Designing a minibinder against a DUF3489 domain-containing protein

The target is a DUF3489 domain-containing protein from Rhodobacterales.

Target sequence: MIIDPKSKTKVQASKPTGQKLTRQQQLAKLLCRKSGASVAQIQKAFGWQPHTARAAISMLRKGGMAIERTDTGKGPVYGAASEG

Starting binder sequence: SFADSLRRLIKRMLSQLGLSRETQEAAIDLILDAFMSVIEESSSSSSSSDITVKDVMQIFEFVGVPSPSERSKYRSVAERIVREYRRLLKEYSS

Predicted structure:
Amino acid sequence: MIIDPKSKTKVQASKPTGQKLTRQQQLAKLLCRKSGASVAQIQKAFGWQPHTARAAISMLRKGGMAIERTDTGKGPVYGAASEG
Amino acid sequence: SFADSLRRLIKRMLSQLGLSRETQEAAIDLILDAFMSVIEESSSSSSSSDITVKDVMQIFEFVGVPSPSERSKYRSVAERIVREYRRLLKEYSS
């Protein structure tokens, strides 16, 4: 088992403090966008089925994230009410 | 209830992974929510969507597990969850 010494290479962000987001953080960030995200957009972004996308939104809400649903002509759009 | 039985099944399967209590509870809640959402969608449309092994693996990734070296172990657990879920569903519907 060979571990590189603590040499300063220009490698960065492999285990970032804020650059590599967990999936939860990625979804939260997507919902914080001005346009929010529809279930379909969430599905495309993560490769999920609709039920997974809705469950993930529900989990963020249960975890304390203020998430608002806006009905549009293209279906419901979820956005963070980031007044929080 | 069916939801309680399903939650216990998921909890049993996940307990084999040595997850922190926090991560285990998040995964249980999310998997259960996905199952219940599938049931609700199936009742309102003629297509029967189903939970797949890929869905459960994506849920694991959502809660921040597994590391790449542990992915095979988690896939084995996901396969068992889906198999037991389908068995429970058949018993419920008969």

All structures and outcomes here are computed predictions, and none is a measurement of binding.

1. What does I39->V do in helix 2 of the binder? Predicted binding is essentially unchanged. Neither isoleucine nor the slightly smaller valine keeps a lasting contact with the target, so the lost methyl group takes nothing from the interface. The starting sequence remains the parent, the best design so far, on which each candidate is built and against which it is judged.

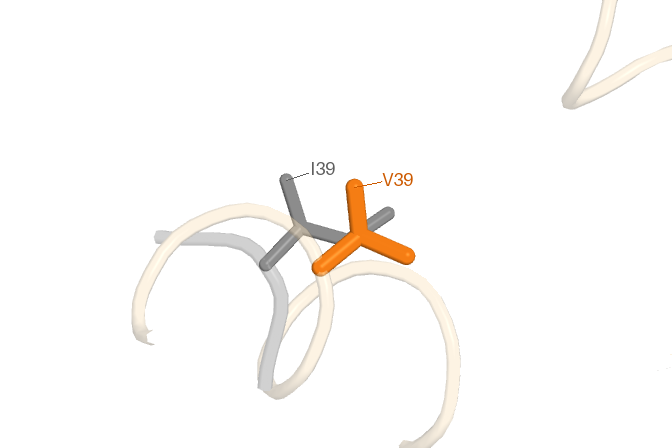
I39->V, with the old side chain in gray and the new one in orange; target residues are blue in close-ups, but none is near enough to appear here. Throughout, dashed lines are the polar contacts of just the one model drawn; the text counts only contacts that most of the models share.

2. How does the binder fare with Q16->A + Q58->D, in helices 1 and 3? The modelled interface improves. Position 16 is off the interface with either residue. Binder Q58 lies against target W48 and hydrogen-bonds to the backbone of target G47; the shorter aspartate keeps the tryptophan contact, while binder K54 takes over the bond to G47. Hydrogen bonds from binder S37 to target R54 and binder D55 to target Q49 are lost. The rearrangement suggests that position 58 matters more, though neither substitution is tested alone. Both are carried forward.

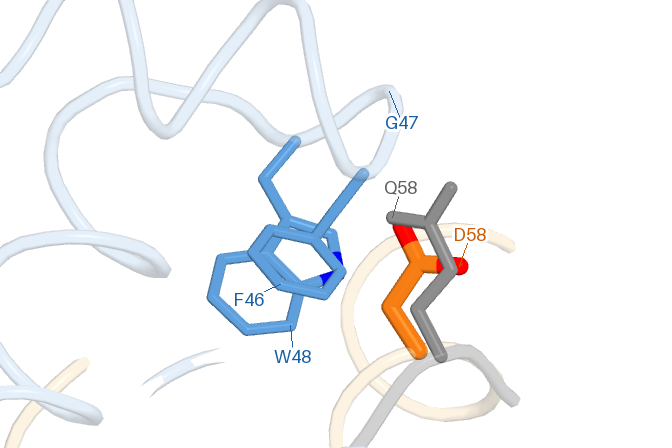
Q58->D beside target F46, G47 and W48.

3. What follows from I51->D, in the loop before binder helix 3? It is expected to reduce affinity. The isoleucine rests against target H51, whereas the aspartate leaves that ring and only grazes target Q49. A plausible cost is placing a charge, which prefers water, at the edge of the interface without a good partner. The parent keeps I51.

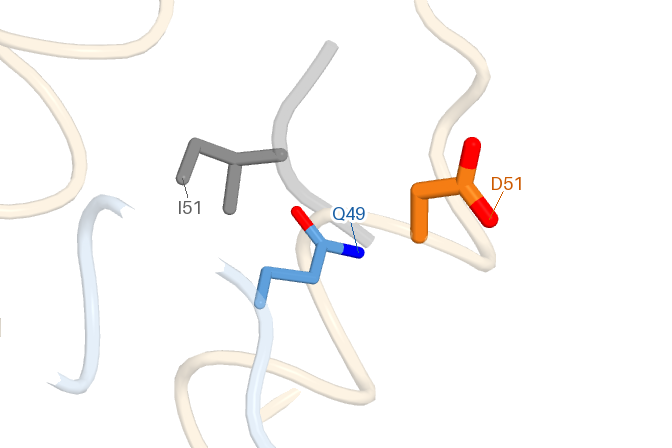
I51->D near target Q49, with the old binder laid onto the new pose.

4. Where does A26->R + D55->G + E61->I, across helices 2 and 3, lead? The calculation strongly disfavors it and cannot place the binder reliably. In the parent, A26 brushes target M59, D55 lies against target H51 and hydrogen-bonds to it, and E61 forms a salt bridge with target R23. The candidate removes both acidic side chains and puts flexible glycine into a helix. The blame cannot be divided among the substitutions, and all are dropped.

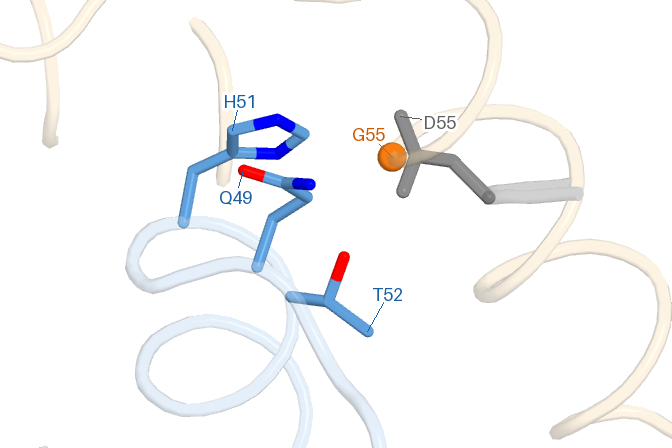
D55->G with target Q49, H51 and T52.

5. What is the effect of D58->L in helix 3? The binder is predicted to bind much more weakly, and no dependable arrangement of the complex emerges. Leucine might seem a natural neighbor for target W48, which D58 touches. Yet this site also borders the exposed backbone of a target loop, and both glutamine and aspartate are accommodated, so it probably needs a polar side chain. D58 stays.

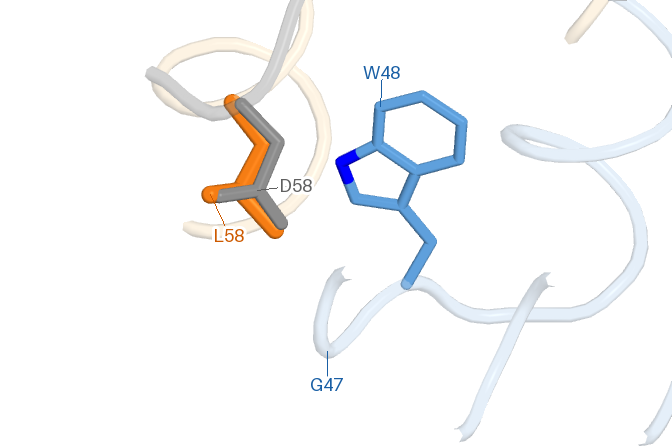
D58->L next to target G47 and W48.

6. How does E22->R + L30->F + S37->D, all in helix 2, compare with the parent? Predicted binding is stronger. Binder L30 touches target A55 and M59, and the broader phenylalanine also reaches T52 and A56, whose small side chains leave room for a ring. Binder S37 only skims target H51 and R54; aspartate sits against both and forms a salt bridge with the arginine. Position 22 stays off the interface. Elsewhere, binder D29 gains contact with target M59 as binder F62 loses it. Added nonpolar coverage and charge pairing may each contribute, and the whole set enters the parent.

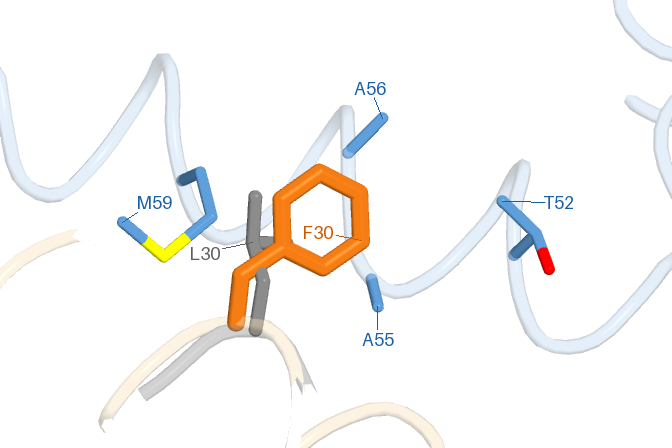
L30->F among target T52, A55, A56 and M59.

7. What happens with D33->P + K54->R + E61->D, in helices 2 and 3? The modelled interface deteriorates sharply. Binder D33 has a hydrogen bond to target S58 and a salt bridge to target K62, while proline makes only glancing contact with target A55 and S58. Arginine at binder position 54 loses the lysine's bond to target G47, but D61 still pairs with target R23. Target M59 trades binder D29 for F62. Proline, which cannot donate a backbone hydrogen bond within a helix, is a likely culprit but is not isolated. The parent stands.

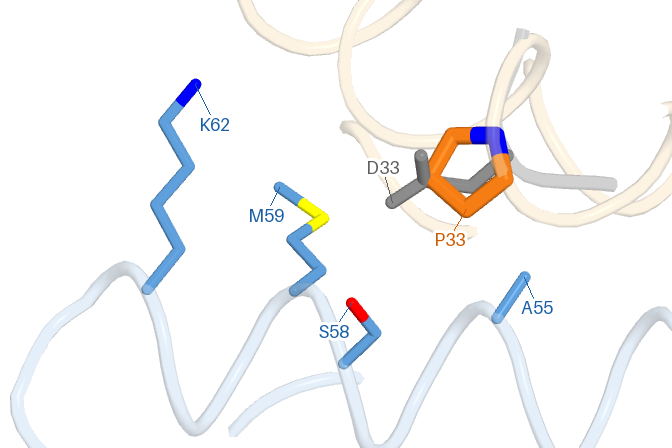
D33->P facing target A55, S58, M59 and K62.

8. What does S15->G + A26->L + I51->F, in helix 1, helix 2 and the following loop, bring? The calculation rates it about level with the parent. Position 15 makes no lasting contact either way, and leucine at 26 only brushes target M59, as alanine does. Binder F51 meets target H51 more fully than the isoleucine, which by now scarcely reaches it. That extra ring contact yields no net gain in this combination, and nothing is kept.

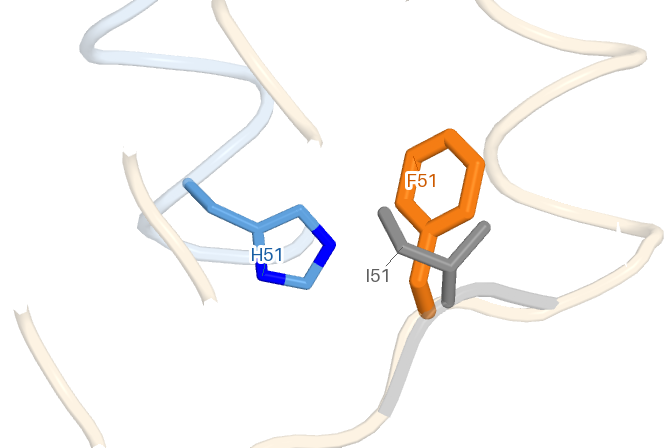
I51->F beside target H51.

9. How does the prediction respond to D33->I in helix 2? This substitution is expected to enhance affinity. The hydrogen bond to target S58 and salt bridge to target K62 give way to isoleucine nestling against target A55 and S58, and binder D29 now touches K62. Exposed polar pairs often earn little because water competes for them, so covering this stretch of target helix with a nonpolar group is probably worth more. I33 joins the parent.

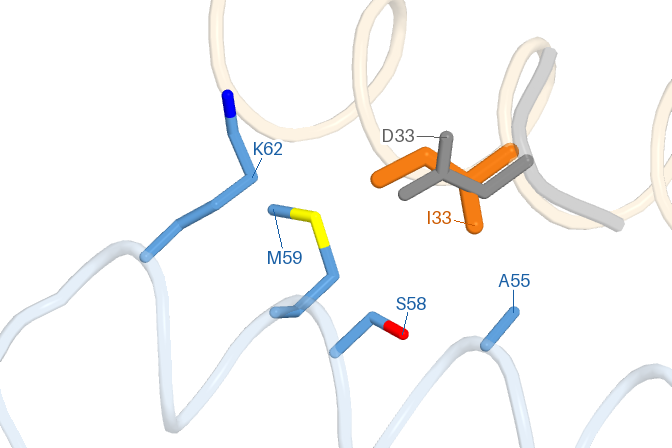
D33->I opposite target A55, S58, M59 and K62.

10. What comes of D55->T + E61->Y + F62->K, all in helix 3? Predicted binding is far weaker, with no trustworthy placement of the binder. In the parent, F62 sits among target R23, Q24, L27, W48 and A56, a largely nonpolar pocket that should suit a flat ring better than a charged lysine. The acidic partners of target H51 and R23, binder D55 and E61, are replaced too, so the pocket may not be the only cause. The candidate is set aside.

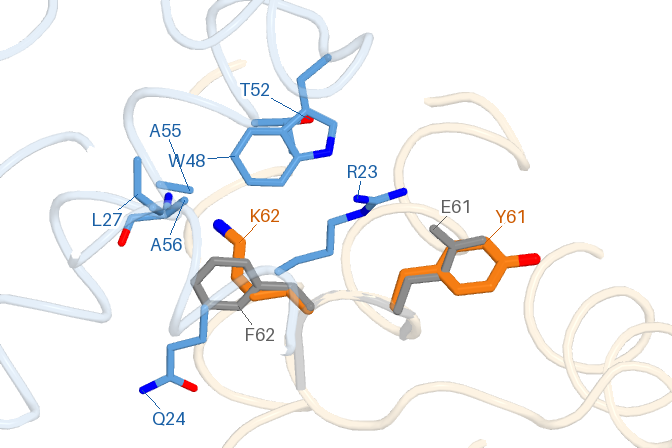
F62->K + E61->Y laid onto the earlier design's pose, with target residues including R23, Q24, L27, W48 and A56.

11. What about D4->R + T23->D + A26->L, in helices 1 and 2? The binder is predicted to bind more weakly. Binder positions 4 and 23 have no persistent target contact before or after, and L26 leans on target M59 more fully than alanine does. These contacts do not explain the decline, and the parent is retained.

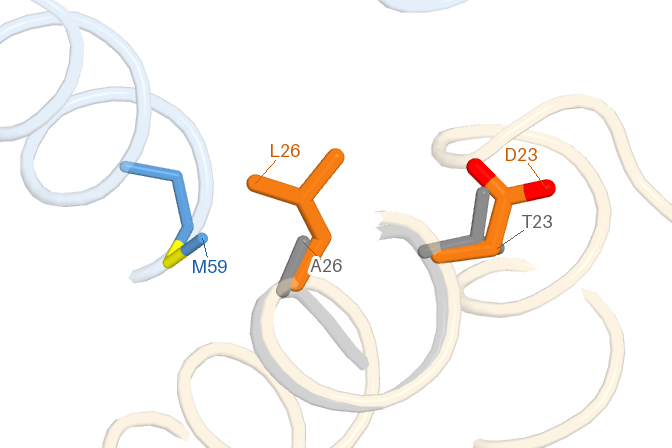
A26->L + T23->D with target M59, the old binder laid onto the new pose.

12. What does S45->T do in the binder's serine-rich loop? The modelled interface is neither better nor worse. Serine and threonine are similar small polar residues, and neither engages the target here. The parent keeps S45.

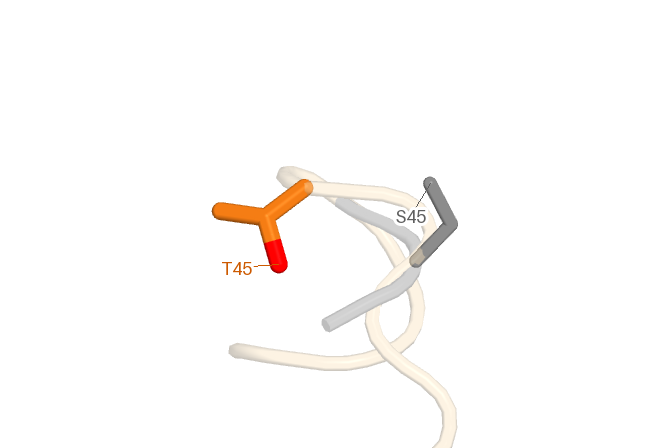
S45->T, with the old binder laid onto the new pose and no target residue near enough to draw.

13. How is the charge reversal E61->K in helix 3 received? Expected affinity hardly changes. The salt bridge with target R23 disappears, leaving two positive groups close together. Long, flexible side chains with access to water may soften that repulsion. The bridge appears dispensable, which makes its loss a less likely cause of the declines in candidates 4 and 10. With no gain on offer, E61 stays.

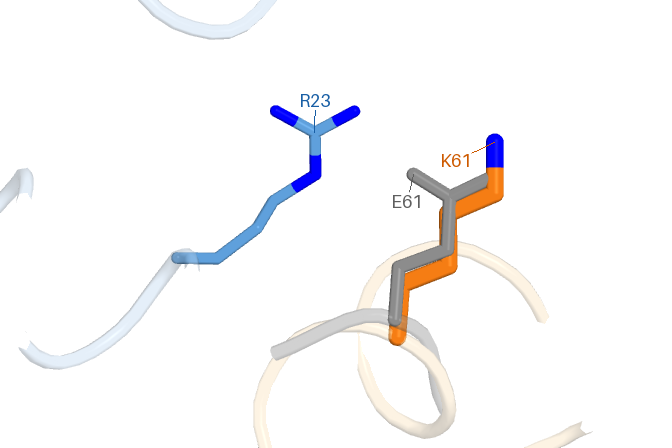
E61->K near target R23.

14. What does A26->L in helix 2 do by itself? The calculation shows no real preference. Leucine turns a light touch on target M59 into firmer contact, but more contact at this spot brings no evident benefit. Because candidate 11 has the same parent, its decline probably involves D4->R, T23->D or both, perhaps through the binder's own fold or charge. A26 is retained.

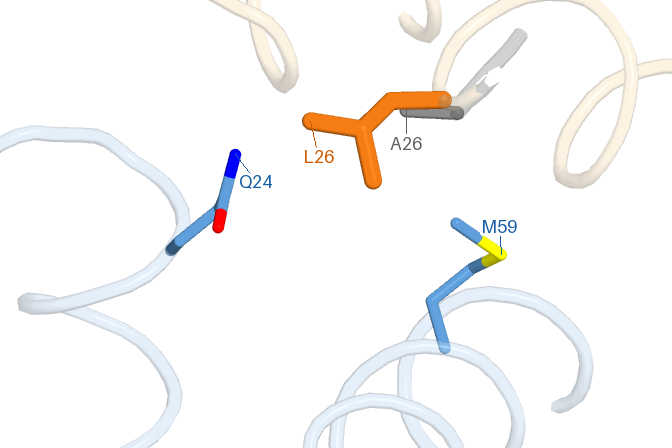
A26->L with target Q24 and M59.

15. What is the result of A34->P in helix 2? It is expected to reduce affinity greatly. Proline actually lies closer against target H51 and A55 than alanine does, but its neighbors suffer: binder D29 loses target M59 and K62, and binder F30 loses target T52. Proline probably distorts the helix that presents these side chains, echoing the suspicion in candidate 7. The parent keeps A34.

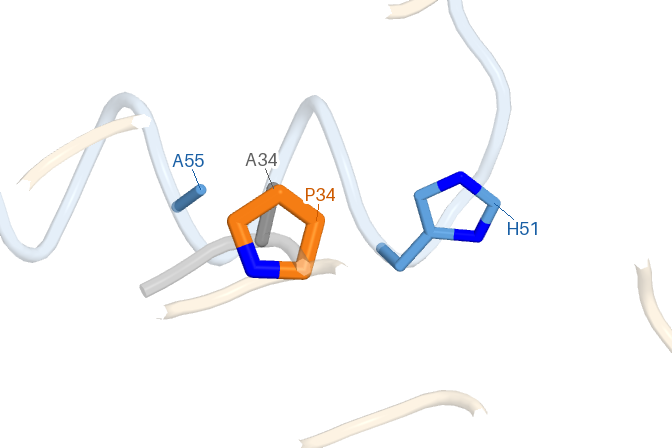
A34->P against target H51 and A55.

16. How does D58->N + F62->R in helix 3 turn out? It is heavily disfavored by the calculation, which finds no convincing way to seat the binder. Asparagine removes the charge beside target W48, and arginine replaces the ring in the pocket lined by target R23, Q24, L27, W48 and A56. As in candidate 10, a positive group is offered to a largely nonpolar site next to a target arginine. That is a likely problem, although N58 may share the blame. Neither substitution is kept.

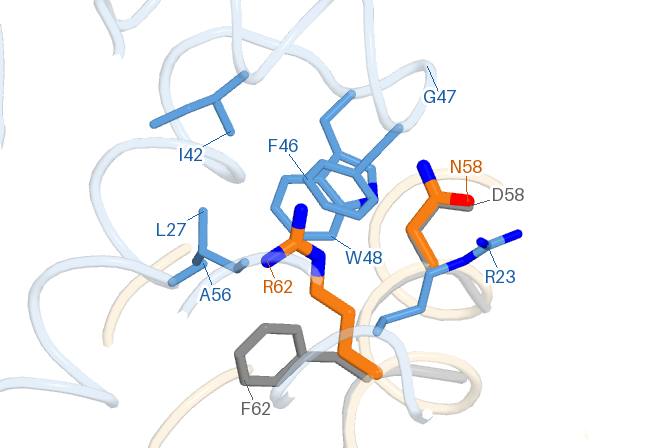
F62->R + D58->N laid onto the earlier design's pose, with target residues including R23, L27, G47, W48 and A56.

17. What does I33->L + A34->M + E41->Q, along helix 2, amount to? Predicted binding stays about the same. Leucine keeps the contacts with target A55 and S58 and adds M59, while methionine settles against target H51. Glutamine still touches target R54 but cannot form the glutamate's salt bridge. Binder D37 gains contact with that arginine, and binder F62 loses target A56. Gains and losses may cancel, or each may be small. The parent is unchanged.

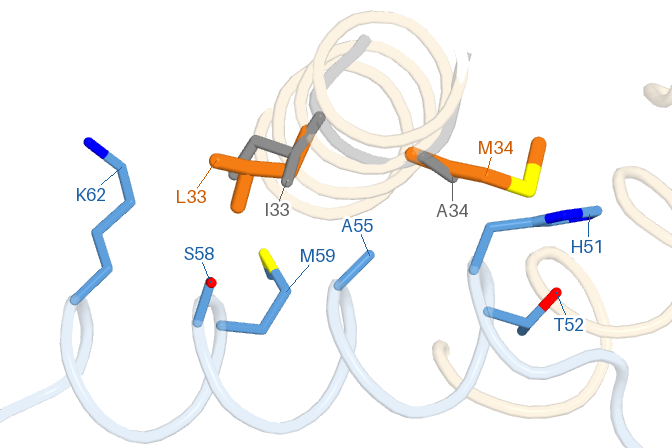
I33->L + A34->M along target H51, T52, A55, S58, M59 and K62.

18. How does D29->V + I33->L + I51->V, in helix 2 and the following loop, perform? It is favored by the calculation. Valine at 29 touches target M59 and K62 as aspartate does, but offers a nonpolar surface to the methionine and the lysine's hydrocarbon stem. Leucine at 33 keeps target A55 and exchanges S58 for M59 and K62. Binder V51 gives up a faint contact with target H51. A more continuous hydrophobic patch around M59 is a reasonable explanation, though no substitution is isolated and L33 also appears in the neutral candidate 17. This becomes the parent.

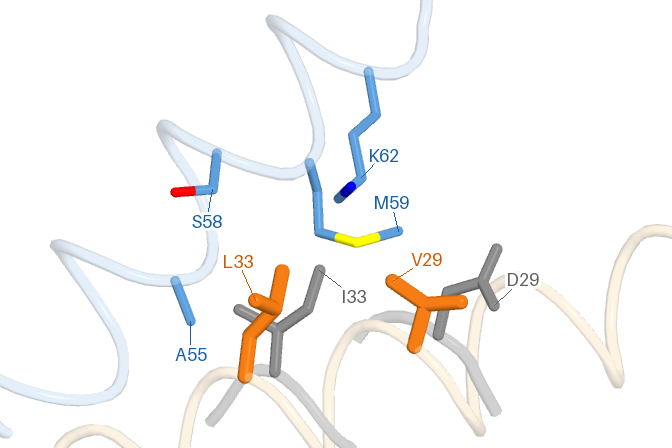
I33->L + D29->V with target A55, S58, M59 and K62.

19. What does V53->A change in helix 3? Expected affinity is much as before. Neither side chain has a sustained contact with the target, and the binder seems to tolerate the smaller one. V53 stays.

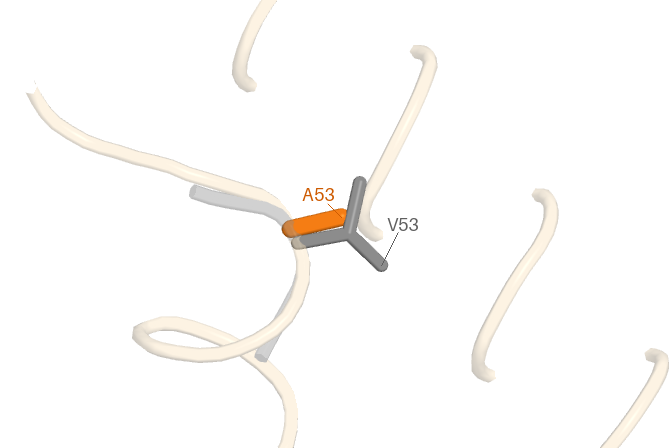
V53->A, with no target residue near enough to draw.

The best design overall is candidate 18, which is predicted to bind far more tightly than the starting binder and has a confidently modelled interface. Relative to the start, it carries Q16->A + E22->R + D29->V + L30->F + D33->L + S37->D + I51->V + Q58->D.

Final binder sequence: SFADSLRRLIKRMLSALGLSRRTQEAAIVFILLAFMDVIEESSSSSSSSDVTVKDVMDIFEFVGVPSPSERSKYRSVAERIVREYRRLLKEYSS

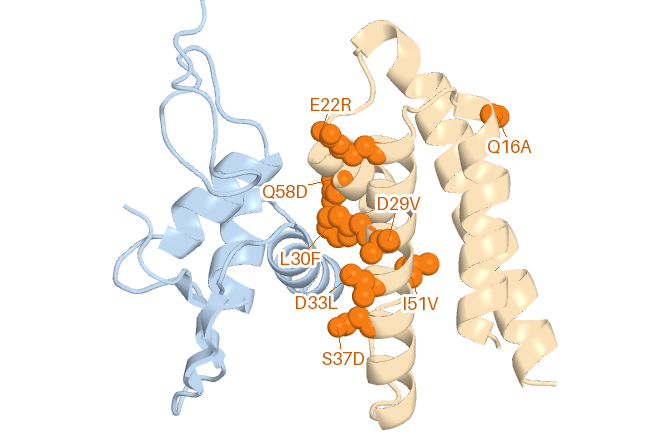
The whole final complex, with the target in pale blue, the binder in pale orange and the side chains that differ from the start as orange spheres.

Against this target, the predictions favor nonpolar side chains at two sites, with polar groups alongside. On binder helix 2, V29, F30 and L33 cover target T52, A55, A56, M59 and the stem of K62. The clearest evidence is at position 33, where a branched hydrophobic residue is preferred to aspartate even at the cost of a salt bridge. On helix 3, aromatic F62 fills the pocket of target R23, Q24, L27, W48 and A56, although it is only ever replaced together with other residues.

Around these sites, the favored design sets acidic D37 and E41 against target R54, with D37 and V38 touching target H51. Binder D55 hydrogen-bonds to that histidine, binder K54 bonds to the backbone of target G47, and a small polar residue, D58, sits beside target W48. The pairing of binder E61 with target R23 appears optional, and extra bulk at binder positions 26 and 51 shows no benefit.

The predictions argue against proline in the contacting stretch of helix 2, leucine at 58 and aspartate at 51. On the less direct evidence of combined substitutions, they also caution against a positive charge at binder position 62 and against replacing D55.